A nanobody against a bacterial HdeA/HdeB family protein

Target, an HdeA/HdeB family protein: MKSKILTGLLLAAISLPAYTATVRMMGAGNVTCKEWTQLRTSMEYFSVGNWVLGFLSSTAWNTGKDILSAKKADTLFGAVDEFCSKETDQSIADAAVELADQLLDKASTQ

Starting nanobody (VHH): DVQLQASGGGSVQAGGSLRLSCVASQNIDIFLFMGWYRQVPGSQRERVALIARARAIYAGSVEGRFTISRDNAKNSIYLQMNNLKPEDSAVYYCRATNRGAYWGQGTQVTVSS

Predicted complex (target, then binder):
């Protein structure tokens, strides 16, 4: 005979940490910084670089701040190079997030 | 206007933990990015962690030890700092970004050997 004793119990206070939500990302955003650097050397970075430009253009569109005014794509790719030189295991999406944040910061001080 | 209030700094021994908090005066859903920067005297502020709505990024020196999180109901972000090292000693600043960038006052973190 199964005995199902409902002991009153023991309620541990459950403290759950807040978590960052994740969403699907399409395209080249998951390319690693190590791979980006190789693509830069071989001149095969164009599609990955355009992913970053699309991200930054979307940032400008959604904020209404013209953060890309007077910027050249090669200058923005140079900023990705700088990020990736420090963060080789991170992704192009990570570089794009930091670059977008920096461009918005510079726009707010000028 | 946006106001950010950072707190939770203090002194701990190496290997210890601290939790920083940053409370915004407005609903944090208006921000594209929020995050933590740190500054040692004589240096520029450096990114420690940023959180977008769907993604967090970290400085390589803190990855695996620090976790940024957000709580929309409390208009807050947090930085859980574990396994602290003396080189983590700095003034930590909360930041929020949308059409502009906003900074909180710093909170001192000191990690002794």
């Amino acid at each position: 005979m199964k005995s199902k004793i409902l002991t009153g119990l023991l309620l541990a206070a459950i403290s759950l940490p807040a978590y960052t939500a994740t969403v699907r990302m399409m395209g080249a955003g998951n390319v690693t910084c190590k791979e980006w650097t190789q693509l830069r050397t071989s001149m095969e970075y164009f599609s990955v670089g355009n992913w970053v430009l699309g991200f930054l253009s979307s940032t400008a569109w959604n904020t209404g701040k013209d953060i890309l005014s007077a910027k050249k794509a090669d200058t923005l790719f140079g900023a990705v190079d700088e990020f990736c030189s420090k963060e080789t295991d991170q992704s192009i999406a990570d570089a794009a997030v930091e670059l977008a944040d920096q461009l918005l910061d510079k726009a707010s001080t000028q | 206007d946006v106001q950010l209030q950072a707190s939770g700094g203090g002194s701990v021994q190496a290997g210890g933990s601290l939790r920083l908090s940053c409370v915004a005066s407005q609903n944090i859903d208006i921000f594209l990015f929020m995050g933590w920067y740190r500054q040692v005297p004589g240096s520029q502020r450096e990114r420690v962690a940023l959180i977008a709505r769907a993604r967090a990024i970290y400085a390589g020196s803190v990855e695996g030890r620090f976790t940024i999180s957000r709580d929309n109901a409390k208009n807050s972000i947090y930085l859980q700092m574990n396994n602290l090292k003396p080189e983590d000693s700095a003034v930590y600043y909360c930041r929020a970004t949308n059409r502009g960038a906003y900074w909180g006052q710093g909170t001192q973190v000191t990690v002794s050997s």

The site lay mainly on an acidic target helix, where Asp94, Glu98, Asp101 and Asp105 flank the hydrophobic Val97, Ala100 and Leu104, and it extended into neighbouring loops. Residues are numbered sequentially along each chain, without an antibody numbering scheme. All structures and effects came from comparing computer predictions, and none was measured. Each candidate was built on, and judged against, the best design so far, called the template.

The first candidate carried Ile57→Phe in CDR2 and ranked worse than the starting nanobody. The isoleucine had rested against the target's Asp94, Val97 and Glu98. With phenylalanine there, the complex could not be modelled reliably. A rigid ring may have fitted this stretch of helix less well than a compact, branched side chain.

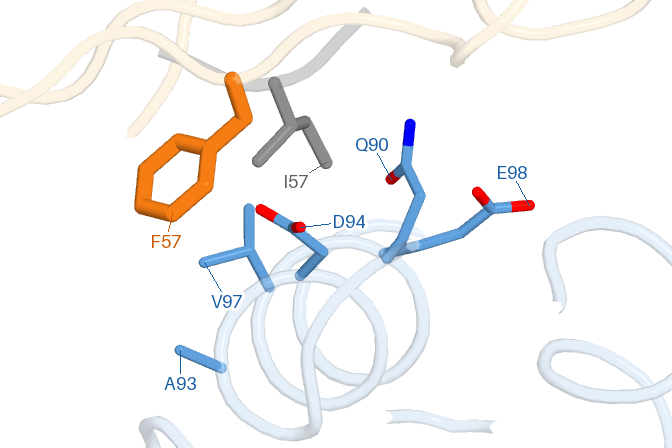
Ile57→Phe near the target's Asp94, Val97 and Glu98, with the old side chain in gray, the new one in orange and target residues in blue. In every panel, a dashed line is a polar contact in that particular model; some don't hold up in repeat predictions, and the text doesn't count them.

Leu50→Phe, also in CDR2, underperformed in silico. Leucine had lain against the target's Asp101, which was also engaged by the binder's Tyr37, Arg95 and Thr97. The candidate's placement was uncertain, but a larger side chain could plausibly have crowded those polar contacts.

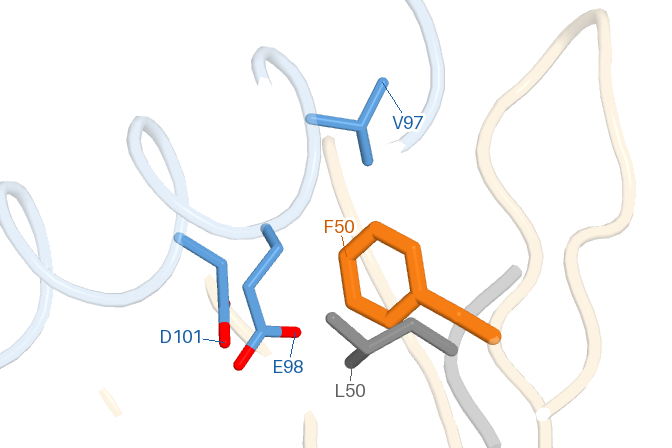
Leu50→Phe beside the target's Val97, Glu98 and Asp101.

With Gly100→Glu in CDR3, the modelled interaction got stronger. Glycine had only grazed the target's Ser108. Glutamate formed a salt bridge with the target's Lys65, hydrogen-bonded to Ser108 and Thr109, including the Thr109 backbone, and lay against Gln110. The binder's Tyr102 also gained contact with Gln110. Although the site was largely acidic, this edge offered a positive charge and hydrogen-bond donors, which probably explained why a carboxylate suited it. The candidate became the template.

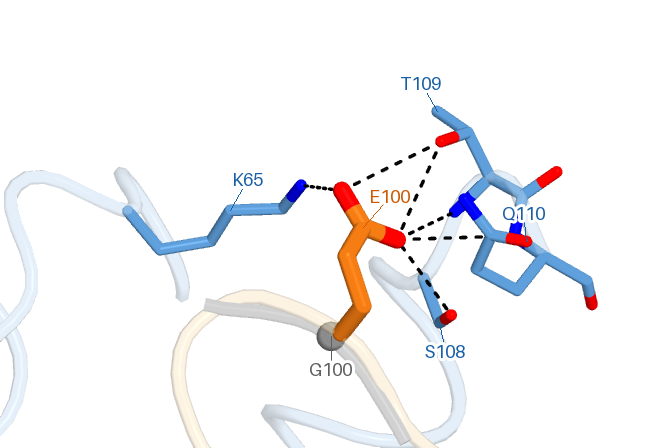
Gly100→Glu with the target's Lys65, Ser108, Thr109 and Gln110.

Phe33→Val in CDR1 was expected to give a much weaker binder. In the template, the ring covered the target's Val97, Ala100, Asp101 and Leu104, spanning the hydrophobic patch on the helix. The candidate had no dependable binding geometry. Valine is hydrophobic too, but was probably too short to cover the same surface.

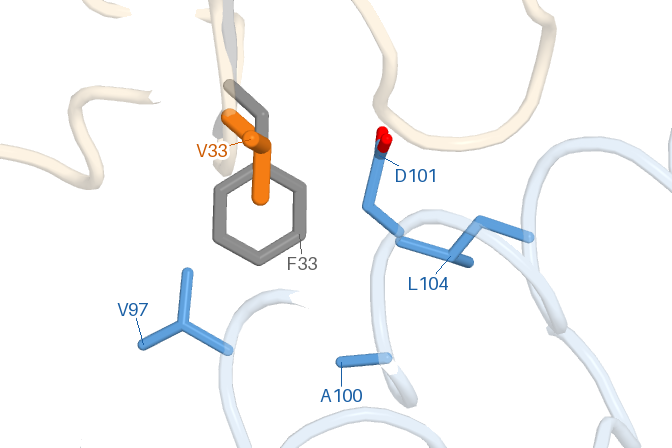
Phe33→Val facing the target's Val97, Ala100, Asp101 and Leu104.

The paired change Phe33→Glu/Ile57→Glu ranked far worse. It replaced both the ring over the hydrophobic patch and the isoleucine touching the target's Asp94, and no credible arrangement of the complex emerged. Each glutamate would have traded nonpolar contact for a negative charge near target aspartates, though their separate effects could not be told apart.

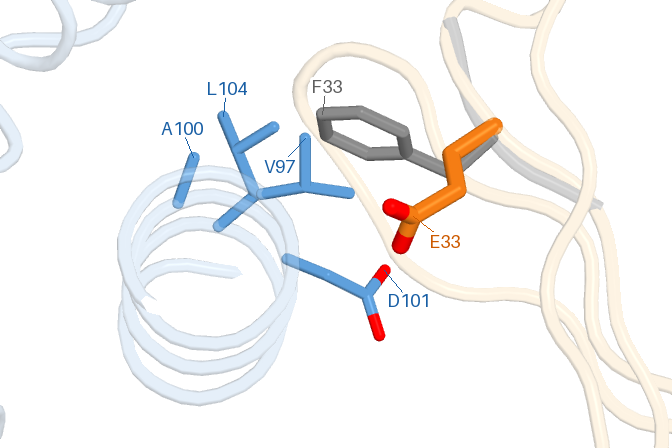
Phe33→Glu near the target's Val97, Ala100, Asp101 and Leu104, with the variant overlaid on the earlier design's pose.

Changing Thr97→Leu in CDR3 made the modelled interaction much weaker. Threonine had served a double purpose, hydrogen-bonding to the target's Asp101 while nestling against Leu104. Leucine has no hydroxyl and takes up more room. Its contacts could not be established, so either the missing hydrogen bond or the added bulk might have been responsible.

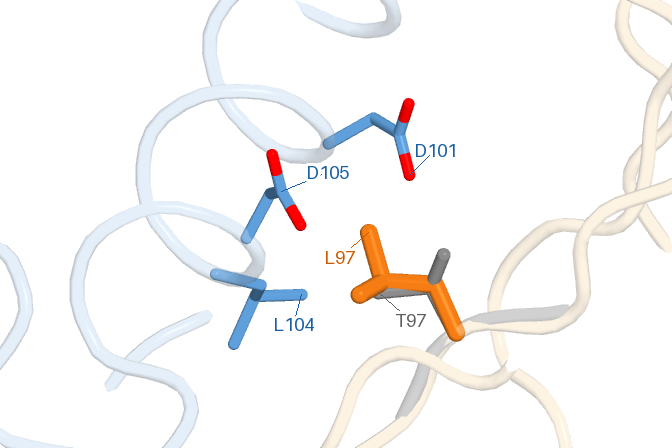
Thr97→Leu near the target's Asp101, Leu104 and Asp105, superimposed on the earlier design's pose.

The candidate with Ala54→Tyr in CDR2 ranked worse. The alanine's backbone had hydrogen-bonded to the target's Thr20, whereas tyrosine leaned on Ala21 instead. Elsewhere, the binder's Glu100 stopped resting against the target's Gln110. The new contact apparently did not repay these losses, perhaps because accommodating the ring shifted the nanobody.

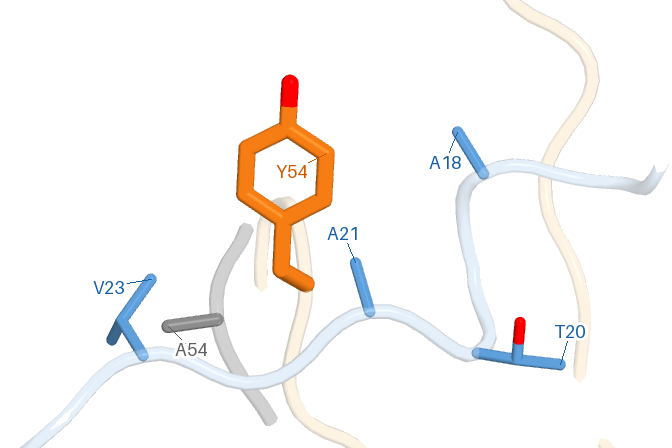
Ala54→Tyr among the target's Ala18, Thr20, Ala21 and Val23.

Ile57→Lys underperformed in silico by a wide margin. Isoleucine had been in contact with the target's Asp94, and a positive charge might seem well matched to that acid, yet the candidate could not be placed with confidence. Taken with the phenylalanine result, this suggested that compact aliphatic shape mattered more at binder position 57 than complementary charge.

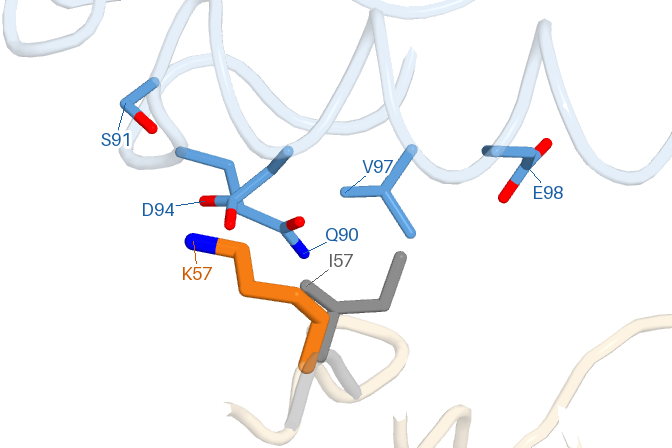
Ile57→Lys near the target's Asp94, Val97 and Glu98, overlaid on the earlier design's pose.

For Arg55→Glu in CDR2, the expectation was a much weaker binder. Arginine had formed a salt bridge with the target's Asp94. Reversing the charge would have replaced that attraction with repulsion, a likely reason for the result, although the model was too uncertain to show it.

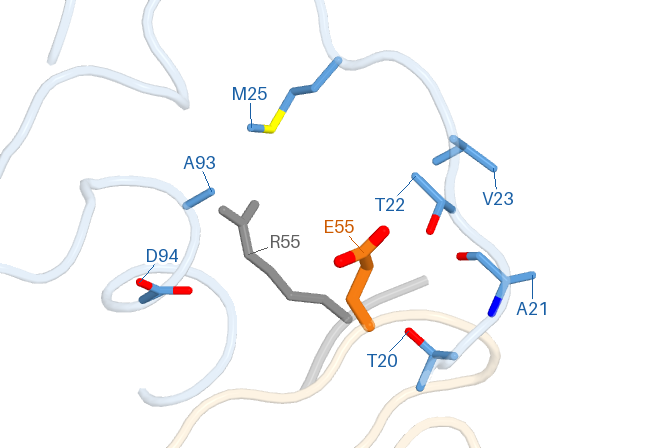
Arg55→Glu near the target's Ala93, Asp94 and Met25, placed on the earlier design's pose.

Arg55→Pro/Tyr58→Leu ranked far below the template. Arg55 had paired with the target's Asp94, and the backbone of Tyr58 had hydrogen-bonded to the target's Gln90. The candidate settled into no reliable orientation. Proline cannot make the salt bridge and restricts the backbone, while leucine removed an aromatic ring, so either change could have contributed.

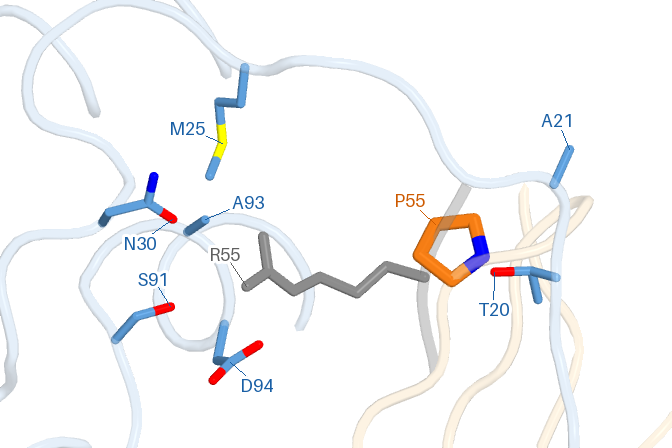
Arg55→Pro near the target's Ser91, Ala93 and Asp94, laid onto the earlier design's pose.

With Ala56→Ser/Arg95→His, in CDR2 and CDR3 respectively, the modelled interaction got much stronger. Ala56 had just brushed the target's Thr20, and serine made no consistent contact. Arg95 had formed salt bridges with the target's Asp101 and Asp105 and hydrogen-bonded to the Asp101 backbone. Histidine gave up the salt bridges but hydrogen-bonded to Asp101 and sat against both aspartates, while the binder's Trp103 gained contact with Asp105. The shorter side chain may have allowed a closer fit, or serine may have influenced the shape of CDR2. Neither change was tested alone, and both were carried into the new template.

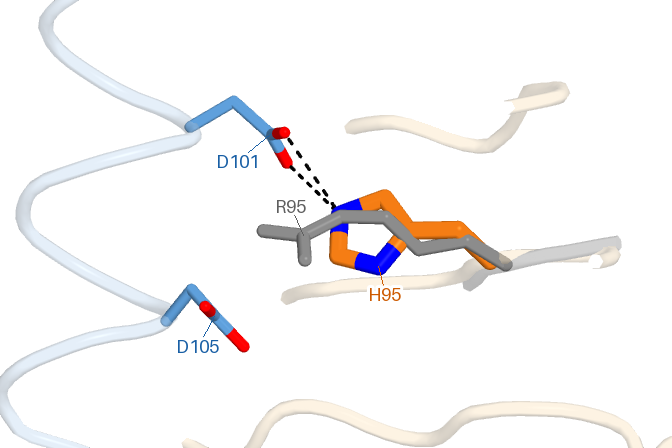
Arg95→His against the target's Asp101 and Asp105.

Next came Phe33→Trp/Glu100→Asp, which ranked far worse. Tryptophan still covered the target's Val97, Ala100 and Asp101 and added a hydrogen bond to Asp101, but lost Leu104. Aspartate kept the salt bridge to the target's Lys65 without glutamate's contacts to Ser108, Thr109 and Gln110. The binder's Leu50, Ile57 and His95 also lost their packing against the target's Asp101, Glu98 and Asp105, respectively. The larger ring may have pushed the surfaces apart, and the shorter acid may have lacked reach, but their shares of the loss were unresolved.

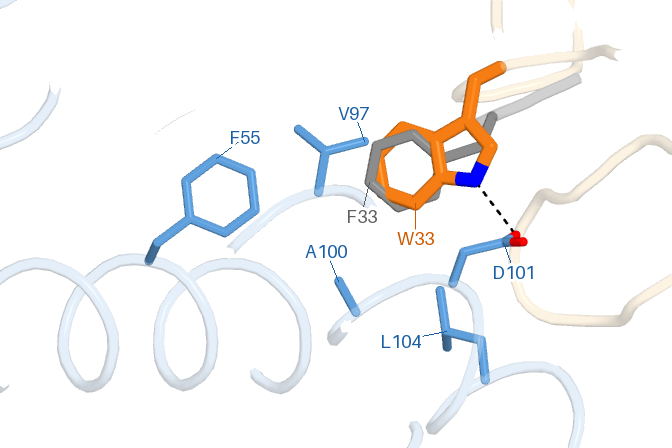
Phe33→Trp with the target's Phe55, Val97, Ala100, Asp101 and Leu104.

Arg99→Asn in CDR3 outperformed the template in silico. Arginine had hydrogen-bonded to the backbone of the target's Thr63 and Gly64, but in doing so held its positive charge close to Lys65. Asparagine rested on Thr63 and made a backbone hydrogen bond with Lys65. Relief of the charge repulsion probably outweighed the lost hydrogen bonds, and this candidate took over as the template.

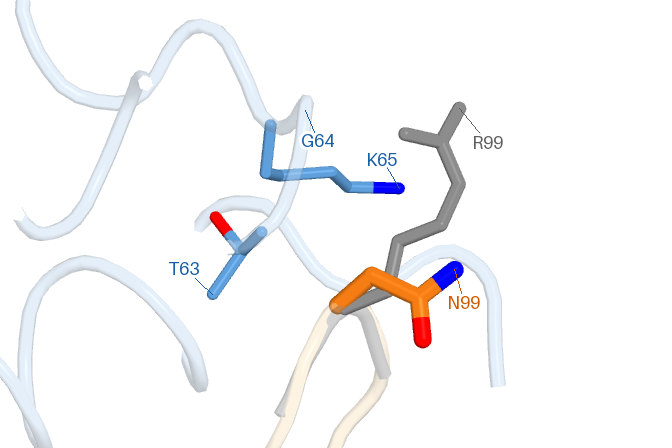
Arg99→Asn beside the target's Thr63, Gly64 and Lys65.

Tyr58→Glu in CDR2 was expected to produce a much weaker binder. The backbone hydrogen bond to the target's Gln90 survived, and the only contact lost was between the binder's Ile57 and the target's Val97. That hardly explained so large an effect. The ring may have supported the nanobody's local structure, or extra negative charge may have been unfavorable near the acidic helix.

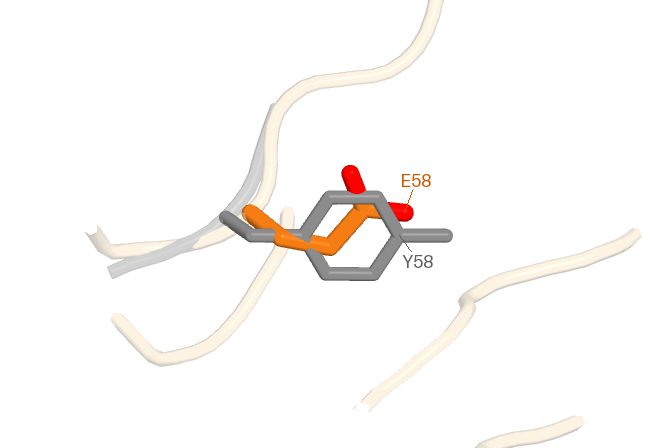
Tyr58→Glu, with no target residue close enough to be drawn.

The modelled interaction got weaker with Glu100→Met. Glutamate had linked the target's Lys65 with Ser108, Thr109 and Gln110 through its salt bridge and hydrogen bonds, whereas methionine only skimmed Ser108. The binder's Tyr102 lost contact with Gln110 as well. Since methionine is similar in length, the benefit of glutamate seemed to depend on its carboxylate.

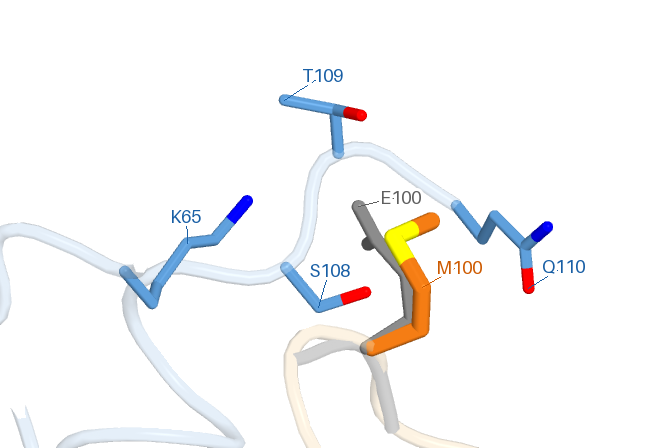
Glu100→Met near the target's Lys65, Ser108, Thr109 and Gln110.

Phe33→Val, now made on the template containing Ser56, His95 and Asn99, ranked worse. Valine touched only the target's Asp101, giving up the ring's contacts with Val97, Ala100 and Leu104. The binder's Leu50 gained contact with the target's Glu98, and Ile57 with its Phe83, evidently without making up the difference. The penalty was smaller than on the earlier template, possibly because the rest of the interface now held the nanobody in place better.

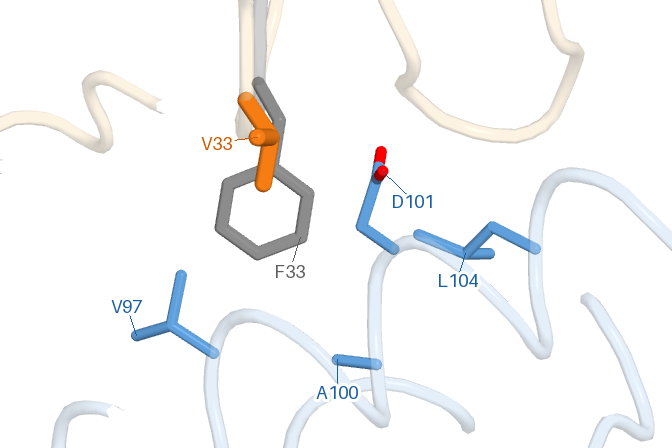
Phe33→Val opposite the target's Val97, Ala100, Asp101 and Leu104.

The best design overall carried Ala56→Ser/Arg95→His/Arg99→Asn/Gly100→Glu. It ranked far better than the starting nanobody, and its interface was predicted with moderate confidence.

Final nanobody: DVQLQASGGGSVQAGGSLRLSCVASQNIDIFLFMGWYRQVPGSQRERVALIARARSIYAGSVEGRFTISRDNAKNSIYLQMNNLKPEDSAVYYCHATNNEAYWGQGTQVTVSS

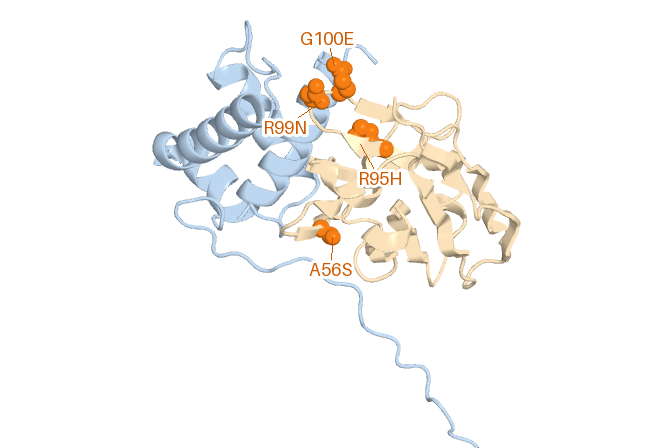
The whole final complex, with the target in pale blue, the binder in pale orange and the side chains that differ from the start as orange spheres.

On the central helix, the predictions favored phenylalanine at binder position 33, covering the target's Val97, Ala100 and Leu104, with aliphatic side chains at binder positions 50 and 57. Around the target's Asp101 they favored hydrogen-bond donors: the binder's small Thr97, its His95 (tested only together with Ser56) and its Tyr37, which was never varied. Positive charge appeared useful where Arg55 met the target's Asp94, and the untested Arg47 likewise paired with the target's Glu87 and Glu98. Tyrosine was preferred at binder position 58, for reasons its contacts left unclear.

At the edge formed by the target's Lys65 and C-terminal tail, the predictions favored a neutral polar side chain at binder position 99 and a glutamate at 100, able to reach both the lysine and the tail. They disfavored shrinking the binder's Phe33, adding rings at its positions 50, 54 or 57, replacing Thr97 with a larger hydrophobic residue, and putting acids at 55 or 58. Charge seemed to help only where it met a well-placed partner, and the target's overall acidity was not enough to favor lysine at binder position 57.